The surface we are looking at belongs to a Mycobacteroides protein with a proteinase inhibitor I42 (chagasin) domain. Our antibody Fv covered several of its strands, a short helical stretch and the neighbouring loops, with the heavy chain reaching the helix and the light chain gathered around a loop tryptophan.

Here is the target: MRGWGLAVLLVGAVGCSSPVEQVSPSRTPVSSPGADVVATDFDNGGRVQLRVGQVFDIVLADDYETTNCQWHDKNGYDWAVLQPLGSLYDPHKKPPDGSQNATYTSRFTAKGPGAVHVTLSEEDNAYPPRVARSFSIDVDVTTESVNS

And here is the starting antibody: VH: EVQLQESGPSLVKPSQTLSLTCSVTGDSVSGREWSWIRKFPGNKLEYMGYILYKRPFPYHPSLKSRISITRDTSKNQYYLQLNSVTTEDTATYYCASQFLDVWGAGTTVTVSS VL: DIVLTQSPATLSVTPGDSVSLSCRASQSVKSGLHWYQQKSHESPRLLIKYANELASGIPSRFSGSGSGTDFTLSINSVETEDFGMYFCQQMYSTPYTFGGGTKLEIK

In silico complex, binder last:
């Protein structure tokens, strides 16, 4: 085996510091004011259903101060179906699972019927960036009545 | 209402560092994405990059070795530094909100000896 | 990099004319195409977002259409305040890019 290929497979060895994990014995409910639907780290690789007009948040554990890595949206999905409304890094809001000291939130509105695959990546600022973690979720949007 | 205003020198010599300030009012610079864009003579616009918290990403590939975007939350400002400028960096520089729906007035910087 | 090609480079019209400005992407940006106006000595102003959605405060004489690679900005009955530069912009894929612009000028 050539040693160079194995080093590429060690995800935890790329340019970001590993965070000090804390495992909480219980989870607090996810709070995301103004969102109708919330996904978290536990929904990675999962699926969510939205209706047109709903606000959707993806809330992920983050800790740029410790890890030197930060989440961002990879884009590449149809904004006519799911429209991004912005991202927020809060260094003082702990994630629901207690695993890190901060949160990253990406907010969306369900714009039109369809299905998209959303991918977020926790990366350093190298070029090309090195990836520490990935998050993905399938989002289905239907035309049912808009909830207030 | 969010408002953005650029400030900095109008003239910079080649090989020096260009440093610009964006003052933000009506919103906190902390935790949100804030962008820098420039417009060259001849009306070519270039997206330079953004900052989220302390992390500047994504930079335009041609700038990555020379650019730094930073912030100061106590002043509610964010900054552009562009190192080793040449006359090709002569442009009007804009700060803008994440989706480029709010822009500063722009500041014209000439790089000349 | 996704190249956005705008045509024509210059459009000379009389107030009251209706016009269409073209933006073509080198690869699909789906609906991730936005339009900006920039008048002399002003900053860019967002006109159309997501190909066809009118931005807040923009007159209804402006409209956008298209998806994928071919996009159009239409101005129904041009007014004197509409003269200036028009740019398309994509945020579908990094690096984010702008078109070269179309100058709308008085005939």
């Amino acid at each position: 085996m050539r040693g160079w290929g194995l080093a590429v497979l060690l995800v935890g060895a790329v340019g970001c510091s590993s965070p000090v994990e804390q495992v909480s014995p219980s989870r607090t409910p996810v709070s995301s004011p103004g969102a109708d639907v919330v996904a978290t780290d536990f929904d990675n690789g999962g699926r969510v259903q939205l209706r047109v007009g709903q606000v959707f948040d993806i809330v992920l554990a983050d800790d740029y101060e410790t890890t030197n890595c930060q989440w961002h949206d990879k884009n590449g999905y149809d904004w006519a179906v799911l429209q991004p409304l912005g991202s927020l890094y809060d260094p003082h809001k702990k994630p629901p699972d207690g695993s890190q000291n901060a949160t990253y939130t990406s907010r969306f509105t369900a714009k039109g019927p369809g299905a998209v695959h959303v991918t977020l990546s926790e990366e350093d600022n190298a070029y090309p960036p090195r990836v520490a973690r990935s998050f993905s979720i399938d989002v289905d949007v239907t035309t049912e009545s808009v909830n207030s | 209402e969010v408002q953005l205003q650029e400030s900095g020198p109008s003239l910079v010599k080649p090989s020096q560092t260009l440093s610009l300030t964006c003052s933000v009012t009506g919103d906190s610079v902390s935790g949100r994405e804030w962008s820098w864009i420039r417009k060259f003579p001849g009306n070519k616009l270039e997206y330079m990059g953004y900052i989220l918290y302390k992390r500047p990403f994504p930079y335009h590939p041609s700038l990555k070795s020379r650019i730094s975007i930073t912030r100061d939350t106590s002043k509610n400002q964010y900054y552009l530094q562009l190192n080793s400028v040449t006359t090709e960096d002569t442009a009007t520089y804009y700060c803008a909100s994440q989706f480029l729906d709010v822009w500063g007035a722009g500041t014209t910087v000439t790089v000349s000896s | 990099d996704i190249v956005l090609t705008q045509s024509p480079a210059t459009l000379s019209v009389t107030p009251g004319d209706s016009v269409s400005l073209s933006c073509r992407a080198s690869q699909s940006v789906k609906s991730g195409l936005h339009w900006y106006q920039q008048k002399s000595h002003e900053s860019p102003r967002l006109l159309i977002k997501y190909a066809n959605e009118l931005a807040s405060g923009i007159p209804s004489r402006f409209s956008g259409s298209g998806s994928g690679t071919d996009f159009t900005l239409s101005i129904n009955s041009v007014e004197t305040e509409d003269f200036g530069m028009y740019f398309c912009q994509q945020m579908y894929s990094t690096p984010y890019t702008f078109g070269g612009g179309t100058k709308l000028e008085i005939k």

Every structure, and every verdict on whether binding improved, weakened or held, came from computation rather than measurement. Numbering runs sequentially along each chain, without an antibody numbering scheme. I will label antibody residues heavy-chain or light-chain; all others are the target's.

## Variant 1: light-chain 31

We began in CDR-L1, with light-chain serine 31 to leucine. The serine hydrogen-bonded to Asp78 and the backbone of Ala80. This variant came out behind in the prediction, so we kept the starting design. Leucine rested against Trp79 and Ala80, but without a hydroxyl it lost both bonds, probably a poor trade.

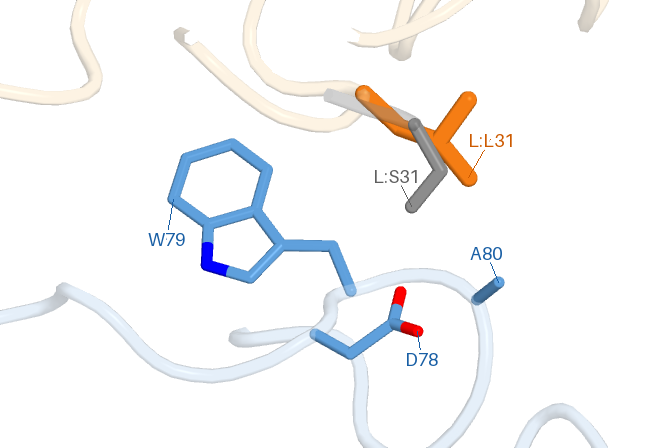
Light-chain serine 31 (gray) to leucine (orange), with target Asp78, Trp79 and Ala80 in blue. Each close-up shows one of several predicted models, with close polar atoms joined by dashes; only those that persist from model to model count as bonds in the text.

## Variant 2: heavy-chain 52, light-chain 53

Heavy-chain leucine 52 to isoleucine came with light-chain glutamate 53 to tyrosine. The leucine, in CDR-H2, touched Gln70 and Tyr104; the glutamate, in CDR-L2, formed a salt bridge with Lys111. The pair was predicted to be harmful and was dropped. Both new residues only grazed the target, so weaker packing, the missing charge pair, or both could have been responsible.

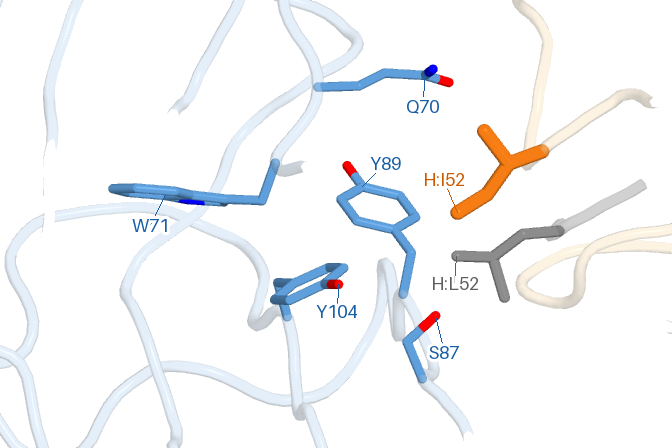
Heavy-chain leucine 52 to isoleucine, near target Gln70, Ser87 and Tyr104.

## Variant 3: light-chain 92

Next came light-chain tyrosine 92 to glutamate, in CDR-L3. The tyrosine lay against Gly76 and Tyr77, hydrogen-bonding to the glycine's backbone. By the model, this variant was far less likely to bind than the start. It could not be placed reliably; presumably a flexible acid could not replace the broad ring.

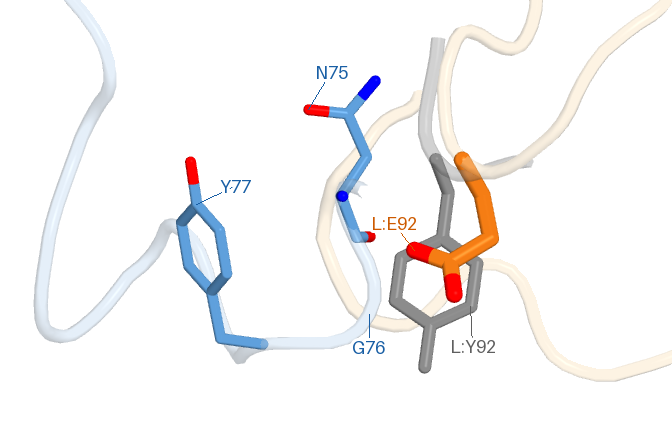
Light-chain tyrosine 92 to glutamate, beside target Asn75, Gly76 and Tyr77.

## Variant 4: heavy-chain 98

Heavy-chain glutamine 98 to arginine altered a CDR-H3 residue that just brushed Gly86 and Ser87. It came out ahead in the prediction and became the best design so far. The arginine made no lasting target contact, but heavy-chain Glu33 now engaged Ser87, and heavy-chain Leu52 reached Leu88. That suggests an indirect benefit, through the seating of neighbouring loops.

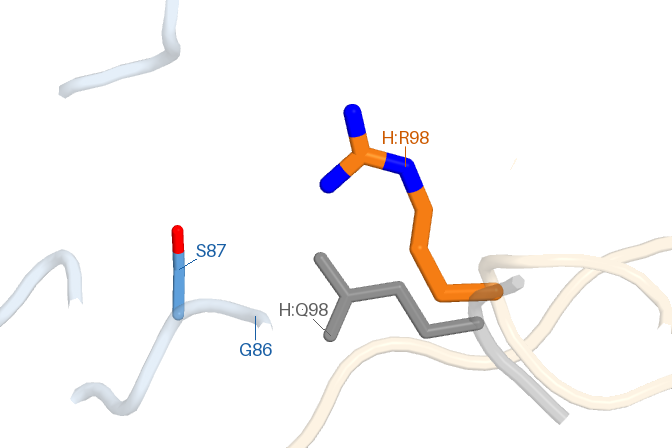
Heavy-chain glutamine 98 to arginine, with target Gly86 and Ser87.

## Variant 5: heavy-chain 33

On that background came heavy-chain glutamate 33 to serine, in CDR-H1. The glutamate hydrogen-bonded to both backbone and side chain of Ser87. The mutation was predicted to be very harmful. No trustworthy pose emerged, and serine was probably too short to make those bonds.

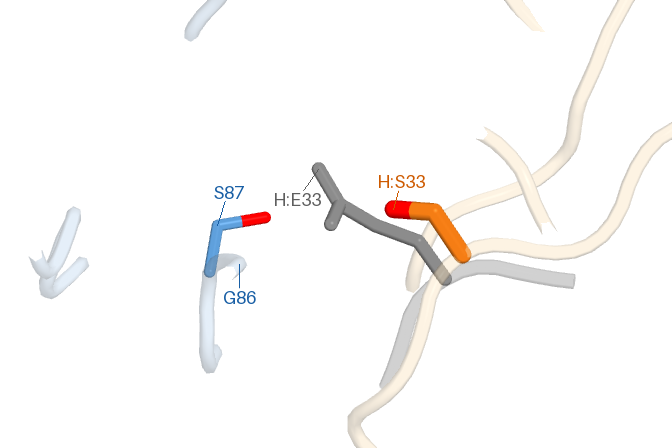
Heavy-chain glutamate 33 to serine, with target Gly86 and Ser87.

## Variant 6: heavy-chain 50, light-chain 31

Heavy-chain tyrosine 50 to aspartate was paired with light-chain serine 31 to threonine. The tyrosine skimmed His72, while the serine contacted Asp78 and Ala80. The pair fell far behind the best design so far in the prediction. Without a dependable pose, contacts cannot explain this, and neither mutation can be singled out.

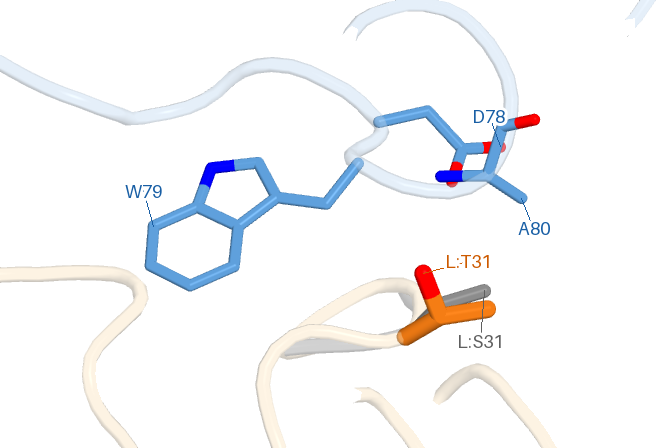
Light-chain serine 31 to threonine, laid onto the earlier design's pose beside target Asp78, Trp79 and Ala80.

## Variant 7: heavy-chain 57

Heavy-chain phenylalanine 57 to tyrosine added a hydroxyl to a CDR-H2 ring resting on Gln70 and His72. The model made this variant less likely to bind. Tyrosine gained a hydrogen bond to Glu123, but the backbones of heavy-chain Gly31 and heavy-chain Leu52 lost theirs to Tyr89 and Gln70. Accommodating the hydroxyl may have shifted the loops.

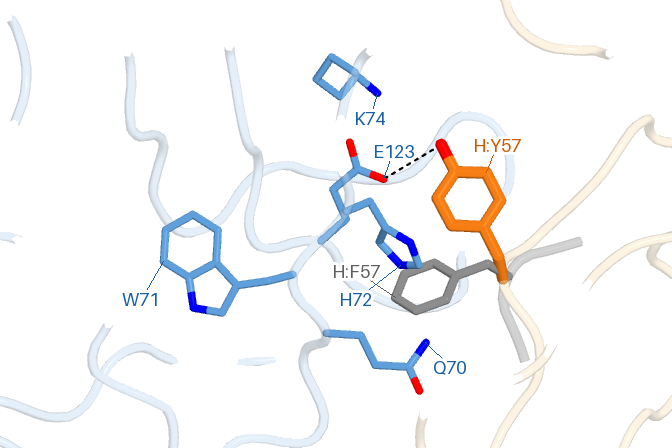
Heavy-chain phenylalanine 57 to tyrosine, near target Gln70, His72 and Glu123.

## Variant 8: heavy-chain 99

Back in CDR-H3, the mutation was heavy-chain phenylalanine 99 to methionine. The ring covered a strand at Pro84, Leu85 and Gly86. In the prediction, this variant came out far behind. Methionine touched Trp79 instead, which suggests that a flat, rigid ring suited that strand better than a flexible chain.

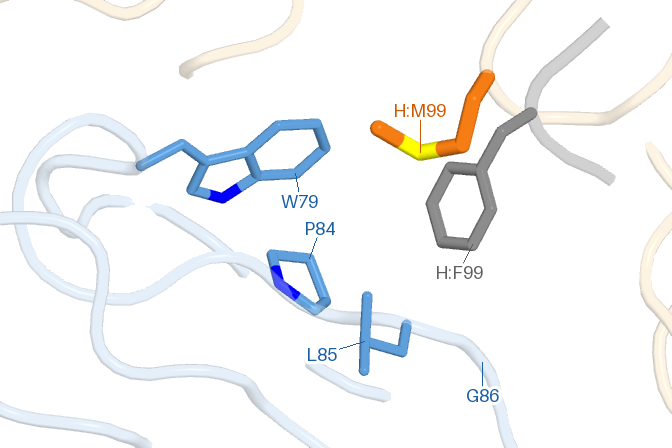
Heavy-chain phenylalanine 99 to methionine, with target Trp79, Pro84, Leu85 and Gly86.

## Variant 9: heavy-chain 54 and 57

Heavy-chain lysine 54 to proline was combined with heavy-chain phenylalanine 57 to tyrosine. The lysine touched Tyr64 and paired with the charge of Glu65 on the helix; the phenylalanine met Gln70 and His72. Together they were predicted to be severely harmful. Proline kept only Tyr64, and tyrosine only His72. Since the tyrosine alone had cost less, proline probably added damage by removing the salt bridge or constraining the loop.

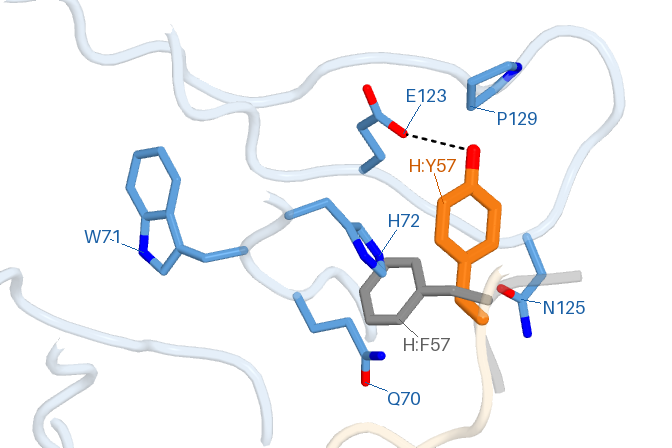
Heavy-chain phenylalanine 57 to tyrosine in the paired variant, near target Gln70, His72 and Glu123.

## Variant 10: heavy-chain 57

Heavy-chain phenylalanine 57 to arginine put a charge where the ring had met Gln70 and His72. The prediction placed it behind the best design so far. Arginine hydrogen-bonded to His72, but neighbouring residues lost bonds to Gln70 and Glu65 while gaining one to Asp62. As with tyrosine, added polarity seemed to rearrange the loop unprofitably.

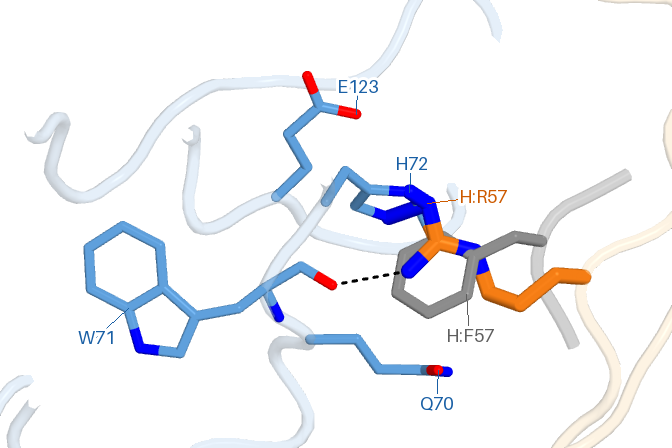
Heavy-chain phenylalanine 57 to arginine, beside target Gln70, Trp71 and His72.

## Variant 11: heavy-chain 52

Then came heavy-chain leucine 52 to tryptophan. The leucine sat among Ser87, Leu88, Tyr89 and Tyr104, its backbone bonded to Gln70. Binding became much less likely, by the model. No convincing pose was found; the bulky indole probably overfilled the space.

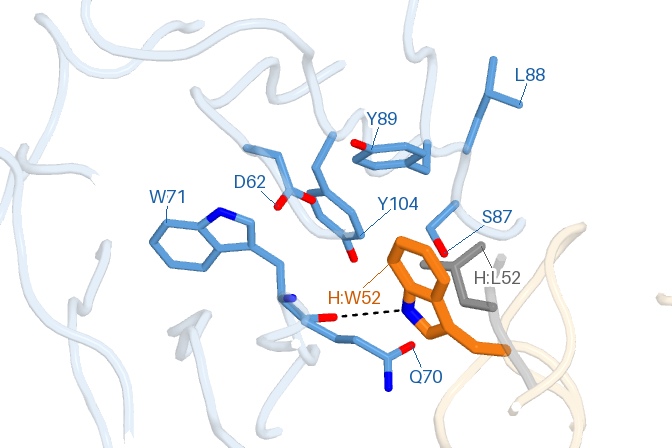
Heavy-chain leucine 52 to tryptophan, among target Ser87, Leu88, Tyr89 and Tyr104.

## Variant 12: heavy-chain 55, light-chain 91

Heavy-chain arginine 55 to histidine accompanied light-chain methionine 91 to histidine. The arginine touched Tyr64 and the stretch from Glu123 to Asn125; the methionine lay on Trp79, its backbone bonded to Asn75. The pair was predicted to be helpful, and both were carried forward. Heavy-chain His55 added packing against Gln70 and bonded to the backbones of Glu123 and Asn125, while light-chain His91 kept only Trp79. Compact polar rings may have fitted better, though neither earned separate credit.

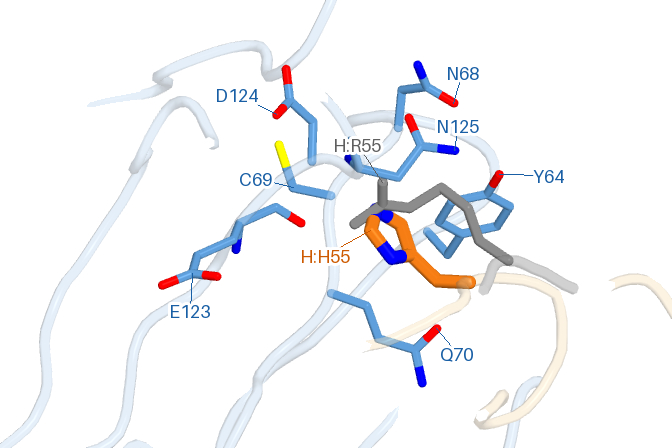
Heavy-chain arginine 55 to histidine, with target Tyr64, Gln70 and Glu123 through Asn125.

## Variant 13: heavy-chain 53

Heavy-chain tyrosine 53 to glycine changed a CDR-H2 residue that touched Tyr64, Tyr89 and Pro91 and hydrogen-bonded to Glu65. It came out behind in the prediction. Glycine managed only a faint contact with Tyr89, so losing the ring's reach from strand to helix was the likely cost.

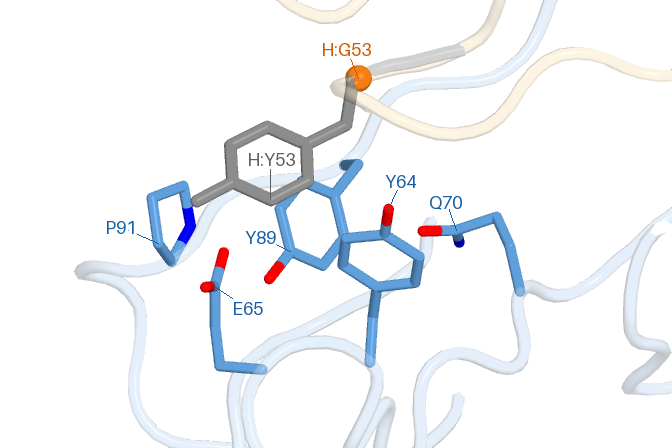
Heavy-chain tyrosine 53 to glycine, near target Tyr64, Glu65, Tyr89 and Pro91.

## Variant 14: heavy-chain 59

Heavy-chain tyrosine 59 to arginine involved a CDR-H2 position with no consistent target contact. By the model, this variant was more likely to bind, and it became the best design so far. Arginine found no regular partner either. The backbones of heavy-chain Lys54 and heavy-chain His55 gained bonds to Gln70, while bonds elsewhere to Tyr89 and the Ser87 side chain disappeared. The effect was perhaps indirect; the contacts do not settle it.

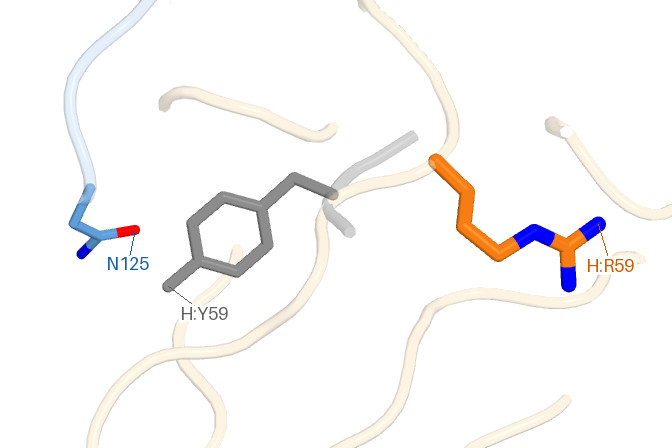
Heavy-chain tyrosine 59 to arginine, with target Asn125.

## Variant 15: heavy-chain 50, light-chain 92

Heavy-chain tyrosine 50 to phenylalanine came with light-chain tyrosine 92 to leucine. The former tyrosine grazed His72; the latter bonded to Gly76 and leaned on Tyr77. The combination was predicted to be harmful and was set aside. Phenylalanine held no stable contact, and leucine, despite a backbone bond to Asn75, lost Tyr77 and the bonds to Gly76. Those losses plausibly mattered, although the mutations were not tested separately.

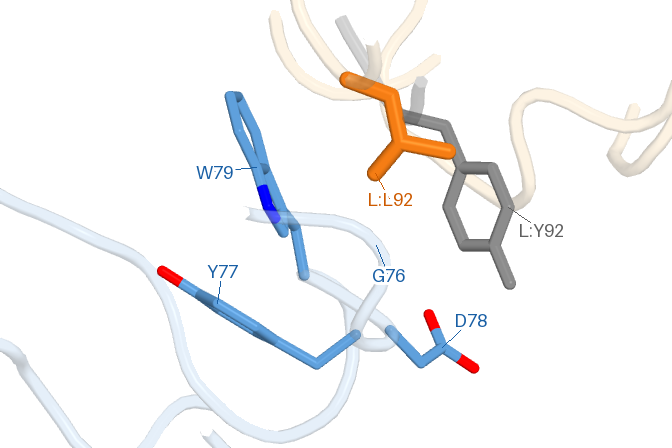
Light-chain tyrosine 92 to leucine, beside target Gly76 and Tyr77.

## The design and its target

The best design overall was variant 14: VH: EVQLQESGPSLVKPSQTLSLTCSVTGDSVSGREWSWIRKFPGNKLEYMGYILYKHPFPRHPSLKSRISITRDTSKNQYYLQLNSVTTEDTATYYCASRFLDVWGAGTTVTVSS VL: DIVLTQSPATLSVTPGDSVSLSCRASQSVKSGLHWYQQKSHESPRLLIKYANELASGIPSRFSGSGSGTDFTLSINSVETEDFGMYFCQQHYSTPYTFGGGTKLEIK

It carried heavy-chain arginine 55 to histidine, tyrosine 59 to arginine and glutamine 98 to arginine, plus light-chain methionine 91 to histidine. It came out far ahead of the start in the prediction, with a confidently modelled interface.

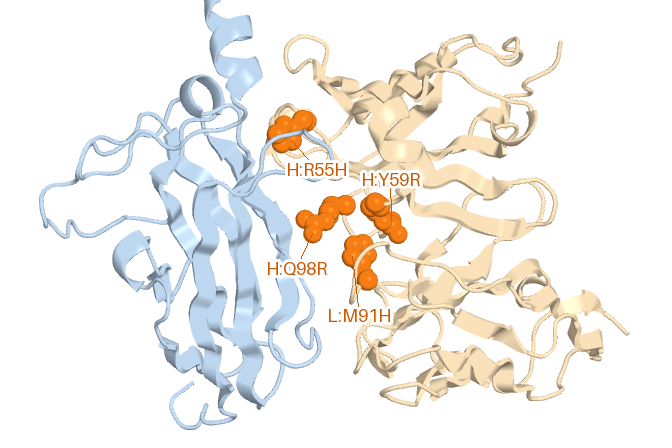
The whole final complex, with the target pale blue, the antibody pale orange and the mutated side chains as orange spheres.

So what did this target want? In the heavy chain, the predictions favored a glutamate at 33 long enough to reach Ser87, a medium-sized leucine at 52, tyrosine at 53 and lysine at 54 against the helix, and phenylalanines at 57 and 99 on the strands. They also favored arginines at heavy-chain 59 and 98, outside direct contact, and histidines at heavy-chain 55 and light-chain 91, taken together. In the light chain, they preferred small, polar serine at 31 and tyrosine at 92, with rings surrounding Trp79 and glutamate at 53 facing Lys111.

What the predictions discouraged was overfilling heavy-chain 52, removing rings that covered the target, and adding polarity at heavy-chain 57, where a new hydrogen bond came with losses nearby.